# Designing an antibody against the molybdopterin synthase sulfur carrier subunit

The target was the molybdopterin synthase sulfur carrier subunit, a small protein that delivers sulfur during molybdenum cofactor synthesis. Its site was a largely hydrophobic strand surface around F7 and F77, bordered by loops carrying Q59, M61, R63 and V80.

Target sequence: MMKVLFFASYREQLNCNELMLSADEQPATLSELRKQLSEKGDDWREVMEDGRTLVAVNQAMTRRDAELKDGDEVAFFPPVTGG

Starting antibody Fv: VH: EVKLLESGPGLVAPSESLSITCTISGFSITEYDISWIRQPPGKGLEWLGVIWSDGDTDFNSLFKSRLSITRDNSKSQVFLEMDSLQTDDTAMYYCAKLDKETGILYWGQGTSVTVSS VL: EIVMTQSPKFMSTSIGDRVNITCKATQNVDFVVTWYQQKPGQSPQALIFLIMLYNTGVPARFTGSGSGTDFTLTINNVKSEDLADYFCLQNLQLPWTFGSGTKLEIK

Computed backbone of the complex, before any changes:
Amino acid sequence: MMKVLFFASYREQLNCNELMLSADEQPATLSELRKQLSEKGDDWREVMEDGRTLVAVNQAMTRRDAELKDGDEVAFFPPVTGG
Amino acid sequence: EVKLLESGPGLVAPSESLSITCTISGFSITEYDISWIRQPPGKGLEWLGVIWSDGDTDFNSLFKSRLSITRDNSKSQVFLEMDSLQTDDTAMYYCAKLDKETGILYWGQGTSVTVSS
Amino acid sequence: EIVMTQSPKFMSTSIGDRVNITCKATQNVDFVVTWYQQKPGQSPQALIFLIMLYNTGVPARFTGSGSGTDFTLTINNVKSEDLADYFCLQNLQLPWTFGSGTKLEIK
Repeated sequence: MMKVLFFASYREQLNCNELMLSADEQPATLSELRKQLSEKGDDWREVMEDGRTLVAVNQAMTRRDAELKDGDEVAFFPPVTGG
Repeated sequence: EVKLLESGPGLVAPSESLSITCTISGFSITEYDISWIRQPPGKGLEWLGVIWSDGDTDFNSLFKSRLSITRDNSKSQVFLEMDSLQTDDTAMYYCAKLDKETGILYWGQGTSVTVSS
Repeated sequence: EIVMTQSPKFMSTSIGDRVNITCKATQNVDFVVTWYQQKPGQSPQALIFLIMLYNTGVPARFTGSGSGTDFTLTINNVKSEDLADYFCLQNLQLPWTFGSGTKLEIK
């Protein structure tokens, strides 16, 4: 299983705290995950296509595309508002 | 490798002014935001203010009337000046670099300032 | 100003124990919360940022959780080197404000 988590305002916007993806549903890369999730609806596309969205894989912040494997945990955060 | 090093006077008499220098190496100070924080002995941390990468400043309103933050880009130095010191201004003073993407502060080693008559 | 209320102020614990330290904000600080460790005689070092992400080199026994106004730092399997002061920071909104701190002592 792959776990996908959403934080802060994304939880309300997507009405979703987490998703569990079985092996048949798991994308091979973070880019493919964002595409897959963007197809779930307009709110999902807004989050996944926002270039400012912060992403972490296994609690480590990720700035580039990454390979994903079974057991990975992916988290999405809204952009940090600057000072 | 980025380093921040504070240097200050150590001992200051009441009603005098404080000047602390933060010397930065390993990056251009116009690329980063630099914040000042202090820690009185046995007490919590107090945010004093920030100089943003563009040179603008913001201050904690509790200290704003007494504080000035400036920089010298050619020397890679940021300066904290505080007027009218009292004994309760005794603290460890830190400069810290803000990572805008993560919100993490990277702290210098600090410099101790004692205000005593 | 956003007040960060941190508890406990002091904790005495044993090696191998699990410790929870909390910060509560008077207003929603979203997710812009960092936990710092300050060992005796040292400057603060970030452990956990954005509520739950580890900073580089931080042991997995440190974890963060929470949202909005309530935040927790958990130390699993406490070790002797964890003797330190711990505090949270919100820097979403000026003035930036720190939790009052927790002194962790090892029995």

Numbering runs sequentially along each chain; residues marked VH or VL are the antibody's, and all others the target's. Every structure and outcome here is a prediction, with no experiment behind it.

## 1. VL position 54

The first variant swapped Y to F at position 54 of VL, in CDR-L2. The tyrosine packed against Q59 and shared a backbone-to-backbone hydrogen bond with it. Computed binding held about level, so the starting design remained the running best. Phenylalanine kept both contacts, suggesting that the hydroxyl contributed little.

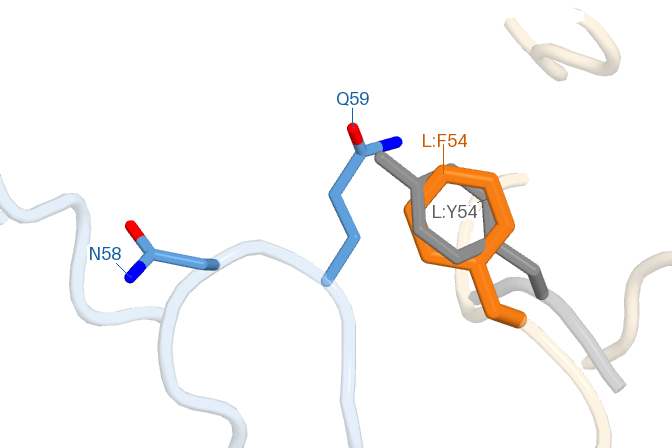
Y to F at VL position 54 beside N58 and Q59, with the old side chain gray, the new one orange and target residues blue. Throughout, dashed lines are the polar contacts of just the one model drawn; the description keeps to bonds found in a majority of the models.

## 2. VL position 50

Next came L to I at position 50 of VL, where leucine rested on V80. Computed binding went down, and the swap was dropped. The complex could not be modelled reliably. Isoleucine is equally hydrophobic but branches closer to the backbone, so shape probably mattered.

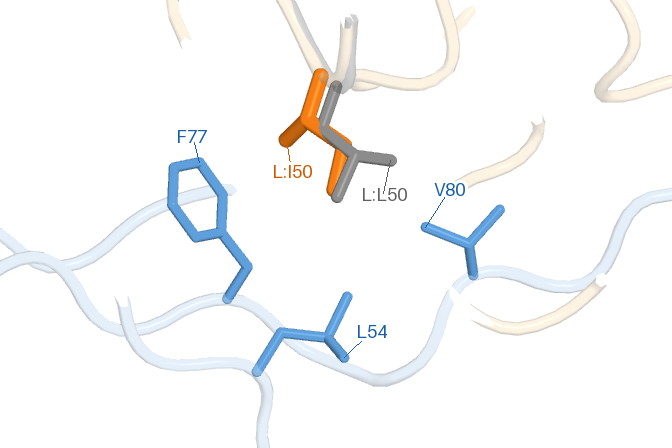
L to I at VL position 50, with L54, F77 and V80.

## 3. VL positions 52, 53 and 54

This variant combined three VL swaps: M to L at position 52, L to T at position 53 and Y to A at position 54. All three old residues touched Q59; the methionine also met F7 and F77, and the leucine A56 and F77. Computed binding fell, leaving the running best unchanged. No dependable structure emerged. The loop may have lost too much hydrophobic surface, though no single swap could be blamed.

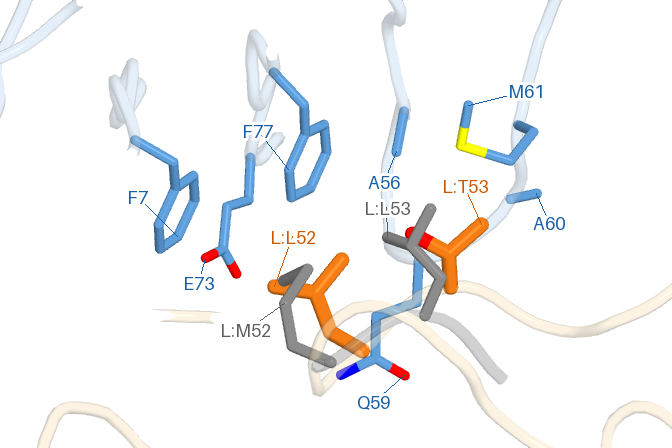
M to L at VL position 52 and L to T at position 53, near F7, A56, Q59 and F77.

## 4. VL position 52

A lone swap, M to Q at position 52 of VL, replaced the side chain lying against F7, Q59 and F77. It sent computed binding down and was not kept. The antibody's placement became uncertain. Glutamine has similar reach, but its polar amide was probably a poor partner for two phenylalanine rings.

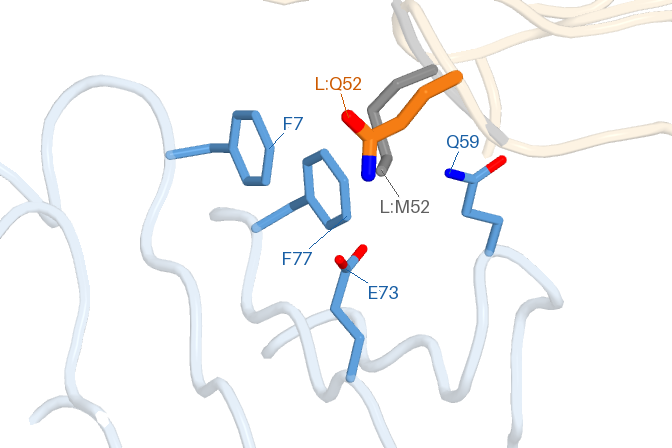
M to Q at VL position 52, with F7, Q59, E73 and F77.

## 5. VL positions 50 and 92

Two lysines entered VL: L to K at position 50 and L to K at position 92. The first leucine packed on V80, while the second, in CDR-L3, only grazed T81. Down went computed binding, and both swaps were discarded. There was no trustworthy model, but a charge beside V80 was a plausible cost.

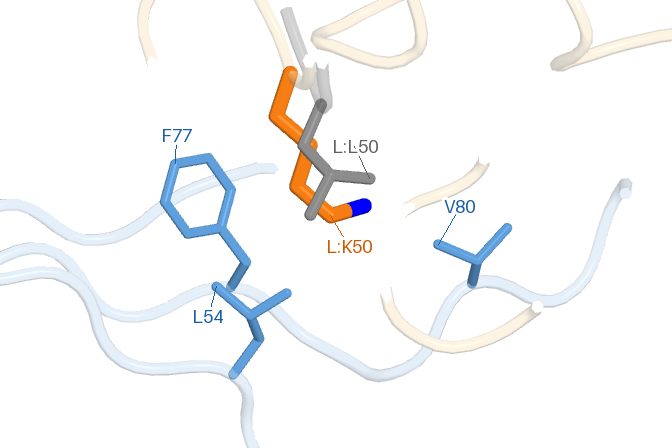
L to K at VL position 50, shown against L54, F77 and V80.

## 6. VL positions 49 and 53

Here VL received F to P at position 49, a framework site touching M61, and L to F at position 53, which contacted A56, Q59 and F77. Computed binding declined, so the starting design stayed in place. The binding geometry was unresolved. Proline might have distorted the approach to CDR-L2, or phenylalanine might have crowded the target.

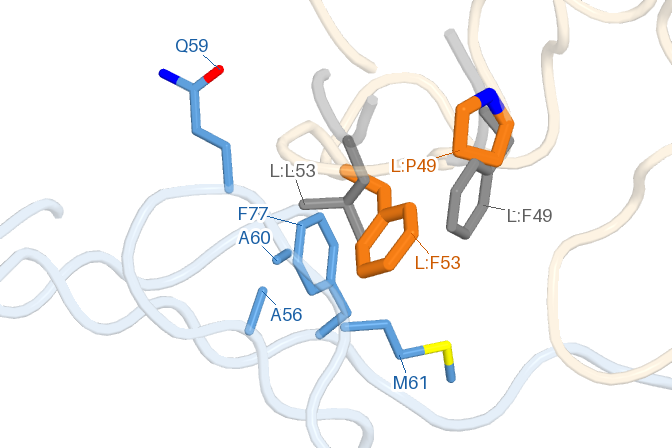
F to P at VL position 49 and L to F at position 53, overlaid on the earlier design's pose near A56, Q59, M61 and F77.

## 7. VL positions 31 and 92

The VL swaps were F to H at position 31 and L to M at position 92. The phenylalanine, in CDR-L1, lay against A8, F77, P78 and V80; the leucine brushed T81. Computed binding went up, and this variant became the running best.

VL H31 retained the packing on A8, F77 and P78 and added a hydrogen bond to the P78 backbone. VL M92 made no persistent contact, and VL M52 lost touch with F7. A ring able to both pack and hydrogen bond offered a likely explanation, although the two swaps were never separated.

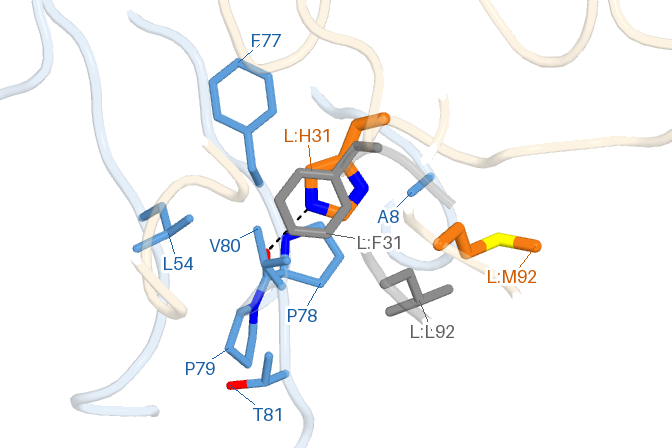
F to H at VL position 31 and L to M at position 92, with A8, F77, P78, V80 and T81.

## 8. VH position 34, VL positions 52 and 53

This variant carried I to V at position 34 of VH, plus M to W at position 52 and L to V at position 53 of VL. The isoleucine had no regular target contact. The methionine now packed on Q59 and F77, its backbone hydrogen bonding to Q59, and the leucine touched A56, Q59, M61 and F77. Computed binding rose, and all three swaps joined the running best.

VL W52 kept the hydrogen bond and spread over L5, F7, A56, N58, Q59, E73 and A75. VL V53 met A56, A60, M61 and F77, while VH V34 stayed off the target. Packing of VH T102 on M61 and VL D30 on A8 faded. The broad indole plausibly covered the strands better, perhaps helped by a smaller neighbor, but the gain belonged to the combination.

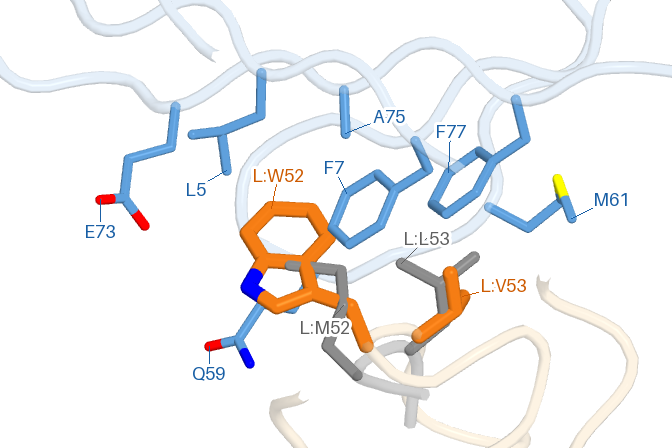
M to W at VL position 52 and L to V at position 53, with L5, F7, Q59, M61, A75 and F77.

## 9. VH position 102, VL positions 31 and 52

The swaps were T to Y at position 102 of VH, with H to V at position 31 and W to S at position 52 of VL. The threonine skimmed M61 and R63, the histidine held A8, F77 and P78, and the tryptophan covered the strands around F7. Computed binding dropped sharply, and none was retained. No convincing complex was predicted, perhaps because two rings and the histidine's hydrogen bond disappeared together.

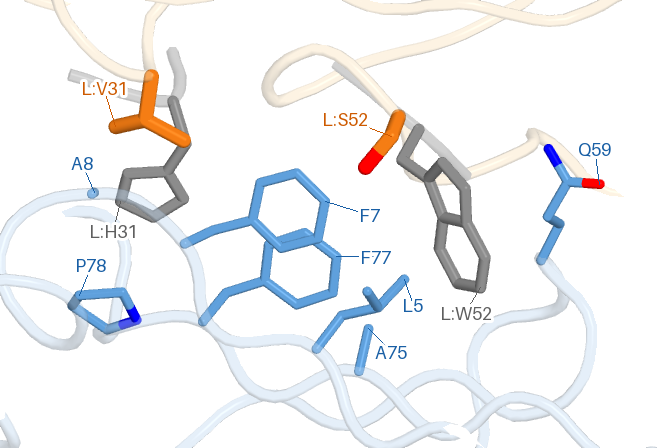
H to V at VL position 31 and W to S at position 52, overlaid on the earlier design's pose near F7, A8, F77 and P78.

## 10. VH position 98, VL positions 32 and 96

L to H at position 98 of VH accompanied V to L at position 32 and W to L at position 96 of VL. The leucine had no lasting target contact, the valine packed on V80, and the tryptophan scarcely reached G83. The running best stood, as computed binding went far down. The fit was left uncertain. Crowding at V80 or disturbed packing between VH and VL could have been responsible.

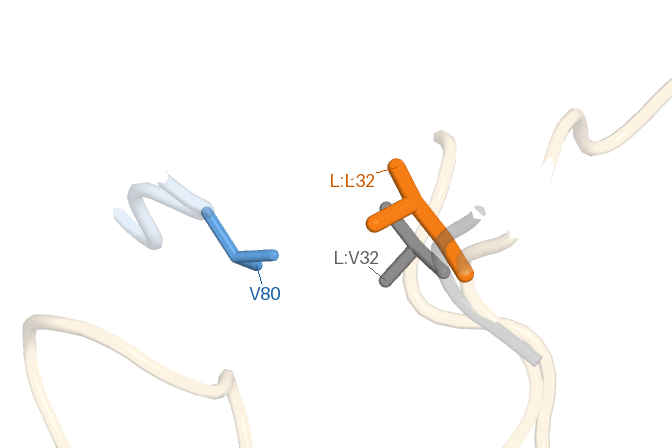
V to L at VL position 32, next to V80.

## 11. VL positions 30, 32 and 96

In VL, D to Y at position 30 came with V to L at position 32 and W to P at position 96. The old residues touched A8 lightly, V80 more fully and G83 lightly, respectively. A steep fall in computed binding ruled this variant out, and it yielded no reliable structure. Like the previous variant, it enlarged VL V32 and removed VL W96, making both changes suspects without convicting either.

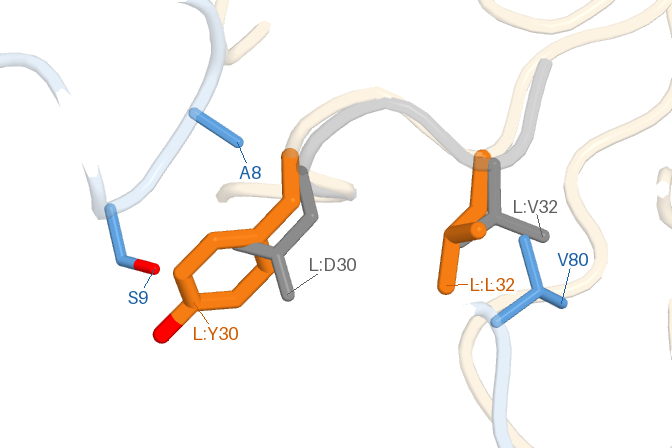
D to Y at VL position 30 and V to L at position 32, with A8, S9 and V80.

## 12. VL position 54

The single swap was Y to R at position 54 of VL. By now the tyrosine packed on Q59 and made a second hydrogen bond to it besides the backbone pairing. Computed binding climbed substantially, giving a new running best.

Arginine preserved all those contacts. Elsewhere, VL D30 regained A8, and VL W52 picked up F77 while losing its hydrogen bond to Q59. A flexible side chain may have let the loop settle differently, but the contacts did not explain so large a gain.

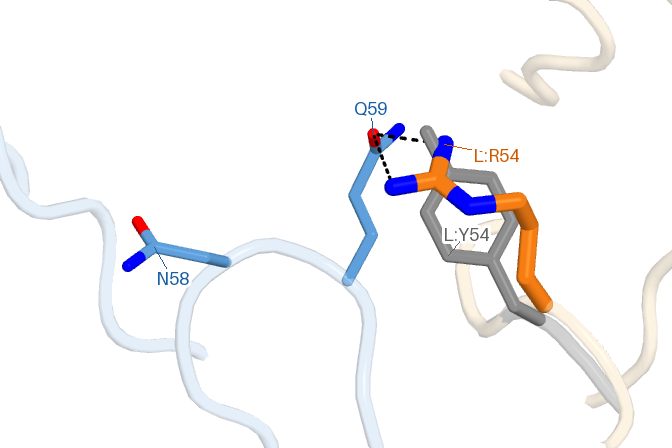
Y to R at VL position 54, beside N58 and Q59.

## 13. VL positions 30, 50 and 52

Three VL swaps followed: D to S at position 30, L to Y at position 50 and W to F at position 52. The aspartate touched A8, the leucine now packed on F77, and the tryptophan spanned the strand surface. Computed binding went down heavily, so the running best was kept.

VL S30 left the target, VL Y50 touched F77 and V80, and VL F52 held only F7, Q59, A75 and F77. VL H31 lost A8 and P78, including its hydrogen bond. New packing of VL F49 on L54 and a backbone hydrogen bond between VH K100 and V80 evidently did not compensate. The antibody appeared to have shifted on the site.

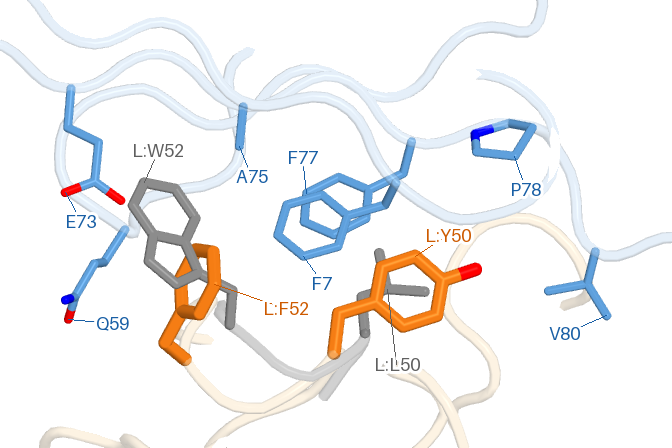
L to Y at VL position 50 and W to F at position 52, with F7, Q59, A75, F77 and V80.

## 14. VL position 50

L to K at position 50 of VL returned on its own, replacing the leucine against F77. The result was a large drop in computed binding, and leucine stayed. Although no firm model emerged, the loss could be assigned to this swap, probably because it put a charge against a nonpolar surface.

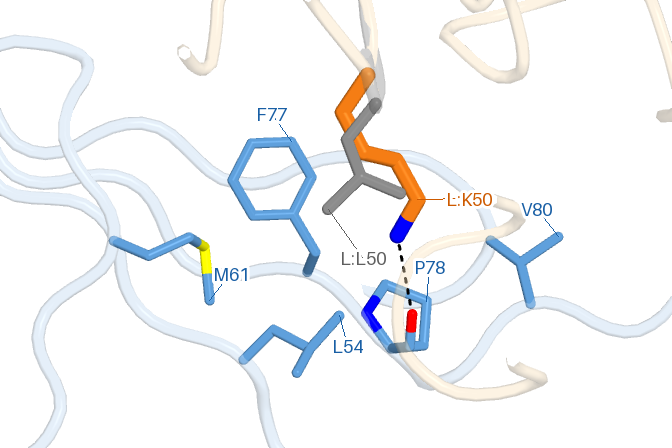
L to K at VL position 50, among L54, M61, F77, P78 and V80.

## 15. VH position 101

E to Y at position 101 of VH changed the CDR-H3 residue that formed a salt bridge with R63. Computed binding plunged, and the swap was set aside. Tyrosine only brushed L54 and V80, apparently a poor substitute for the charge pair.

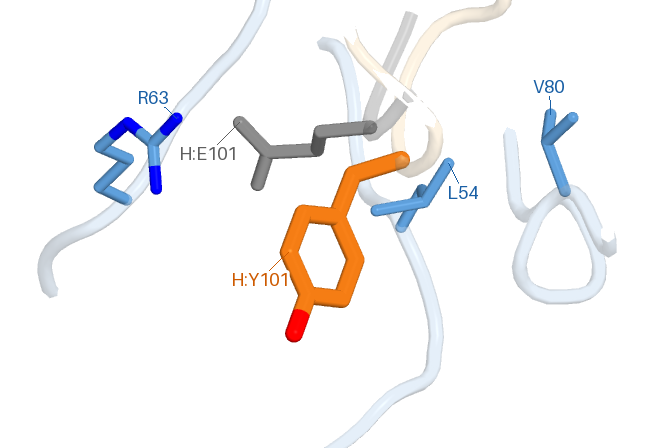
E to Y at VH position 101, with L54, R63 and V80.

## The best design and what the target wanted

Variant 12 was the best overall, with a confidently modelled interface and computed binding far above the start. It carried VH V34 and VL H31, W52, V53, R54 and M92.

Final sequences: VH: EVKLLESGPGLVAPSESLSITCTISGFSITEYDVSWIRQPPGKGLEWLGVIWSDGDTDFNSLFKSRLSITRDNSKSQVFLEMDSLQTDDTAMYYCAKLDKETGILYWGQGTSVTVSS VL: EIVMTQSPKFMSTSIGDRVNITCKATQNVDHVVTWYQQKPGQSPQALIFLIWVRNTGVPARFTGSGSGTDFTLTINNVKSEDLADYFCLQNMQLPWTFGSGTKLEIK

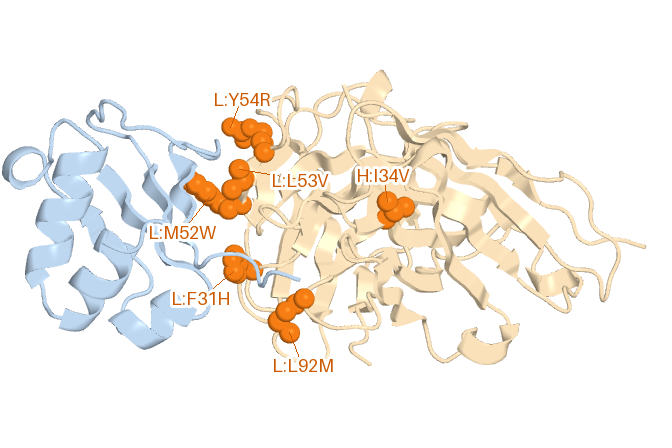
The whole final complex, with the target pale blue, the antibody pale orange and side chains that differ from the start as orange spheres.

The predictions favored an interface carried mainly by CDR-L2: a broad aromatic at VL position 52 over L5, F7, A75 and F77, leucine at 50 against F77, a compact hydrophobic residue at 53 near M61, and arginine at 54 pairing with Q59. Around this core, they favored histidine at VL position 31 for the P78 backbone and glutamate at VH position 101 opposite R63. VL V32 on V80 and VL F49 on M61 completed the packing, with VL I51 touching F7 and VL S67 hydrogen bonding to R11.

They disfavored charge or altered branching at VL position 50, a polar side chain at 52, and loss of the R63 salt bridge. Shrinking VL W52, enlarging VL V32 and replacing VL F49 or W96 also looked risky, though those changes were seen only in combinations.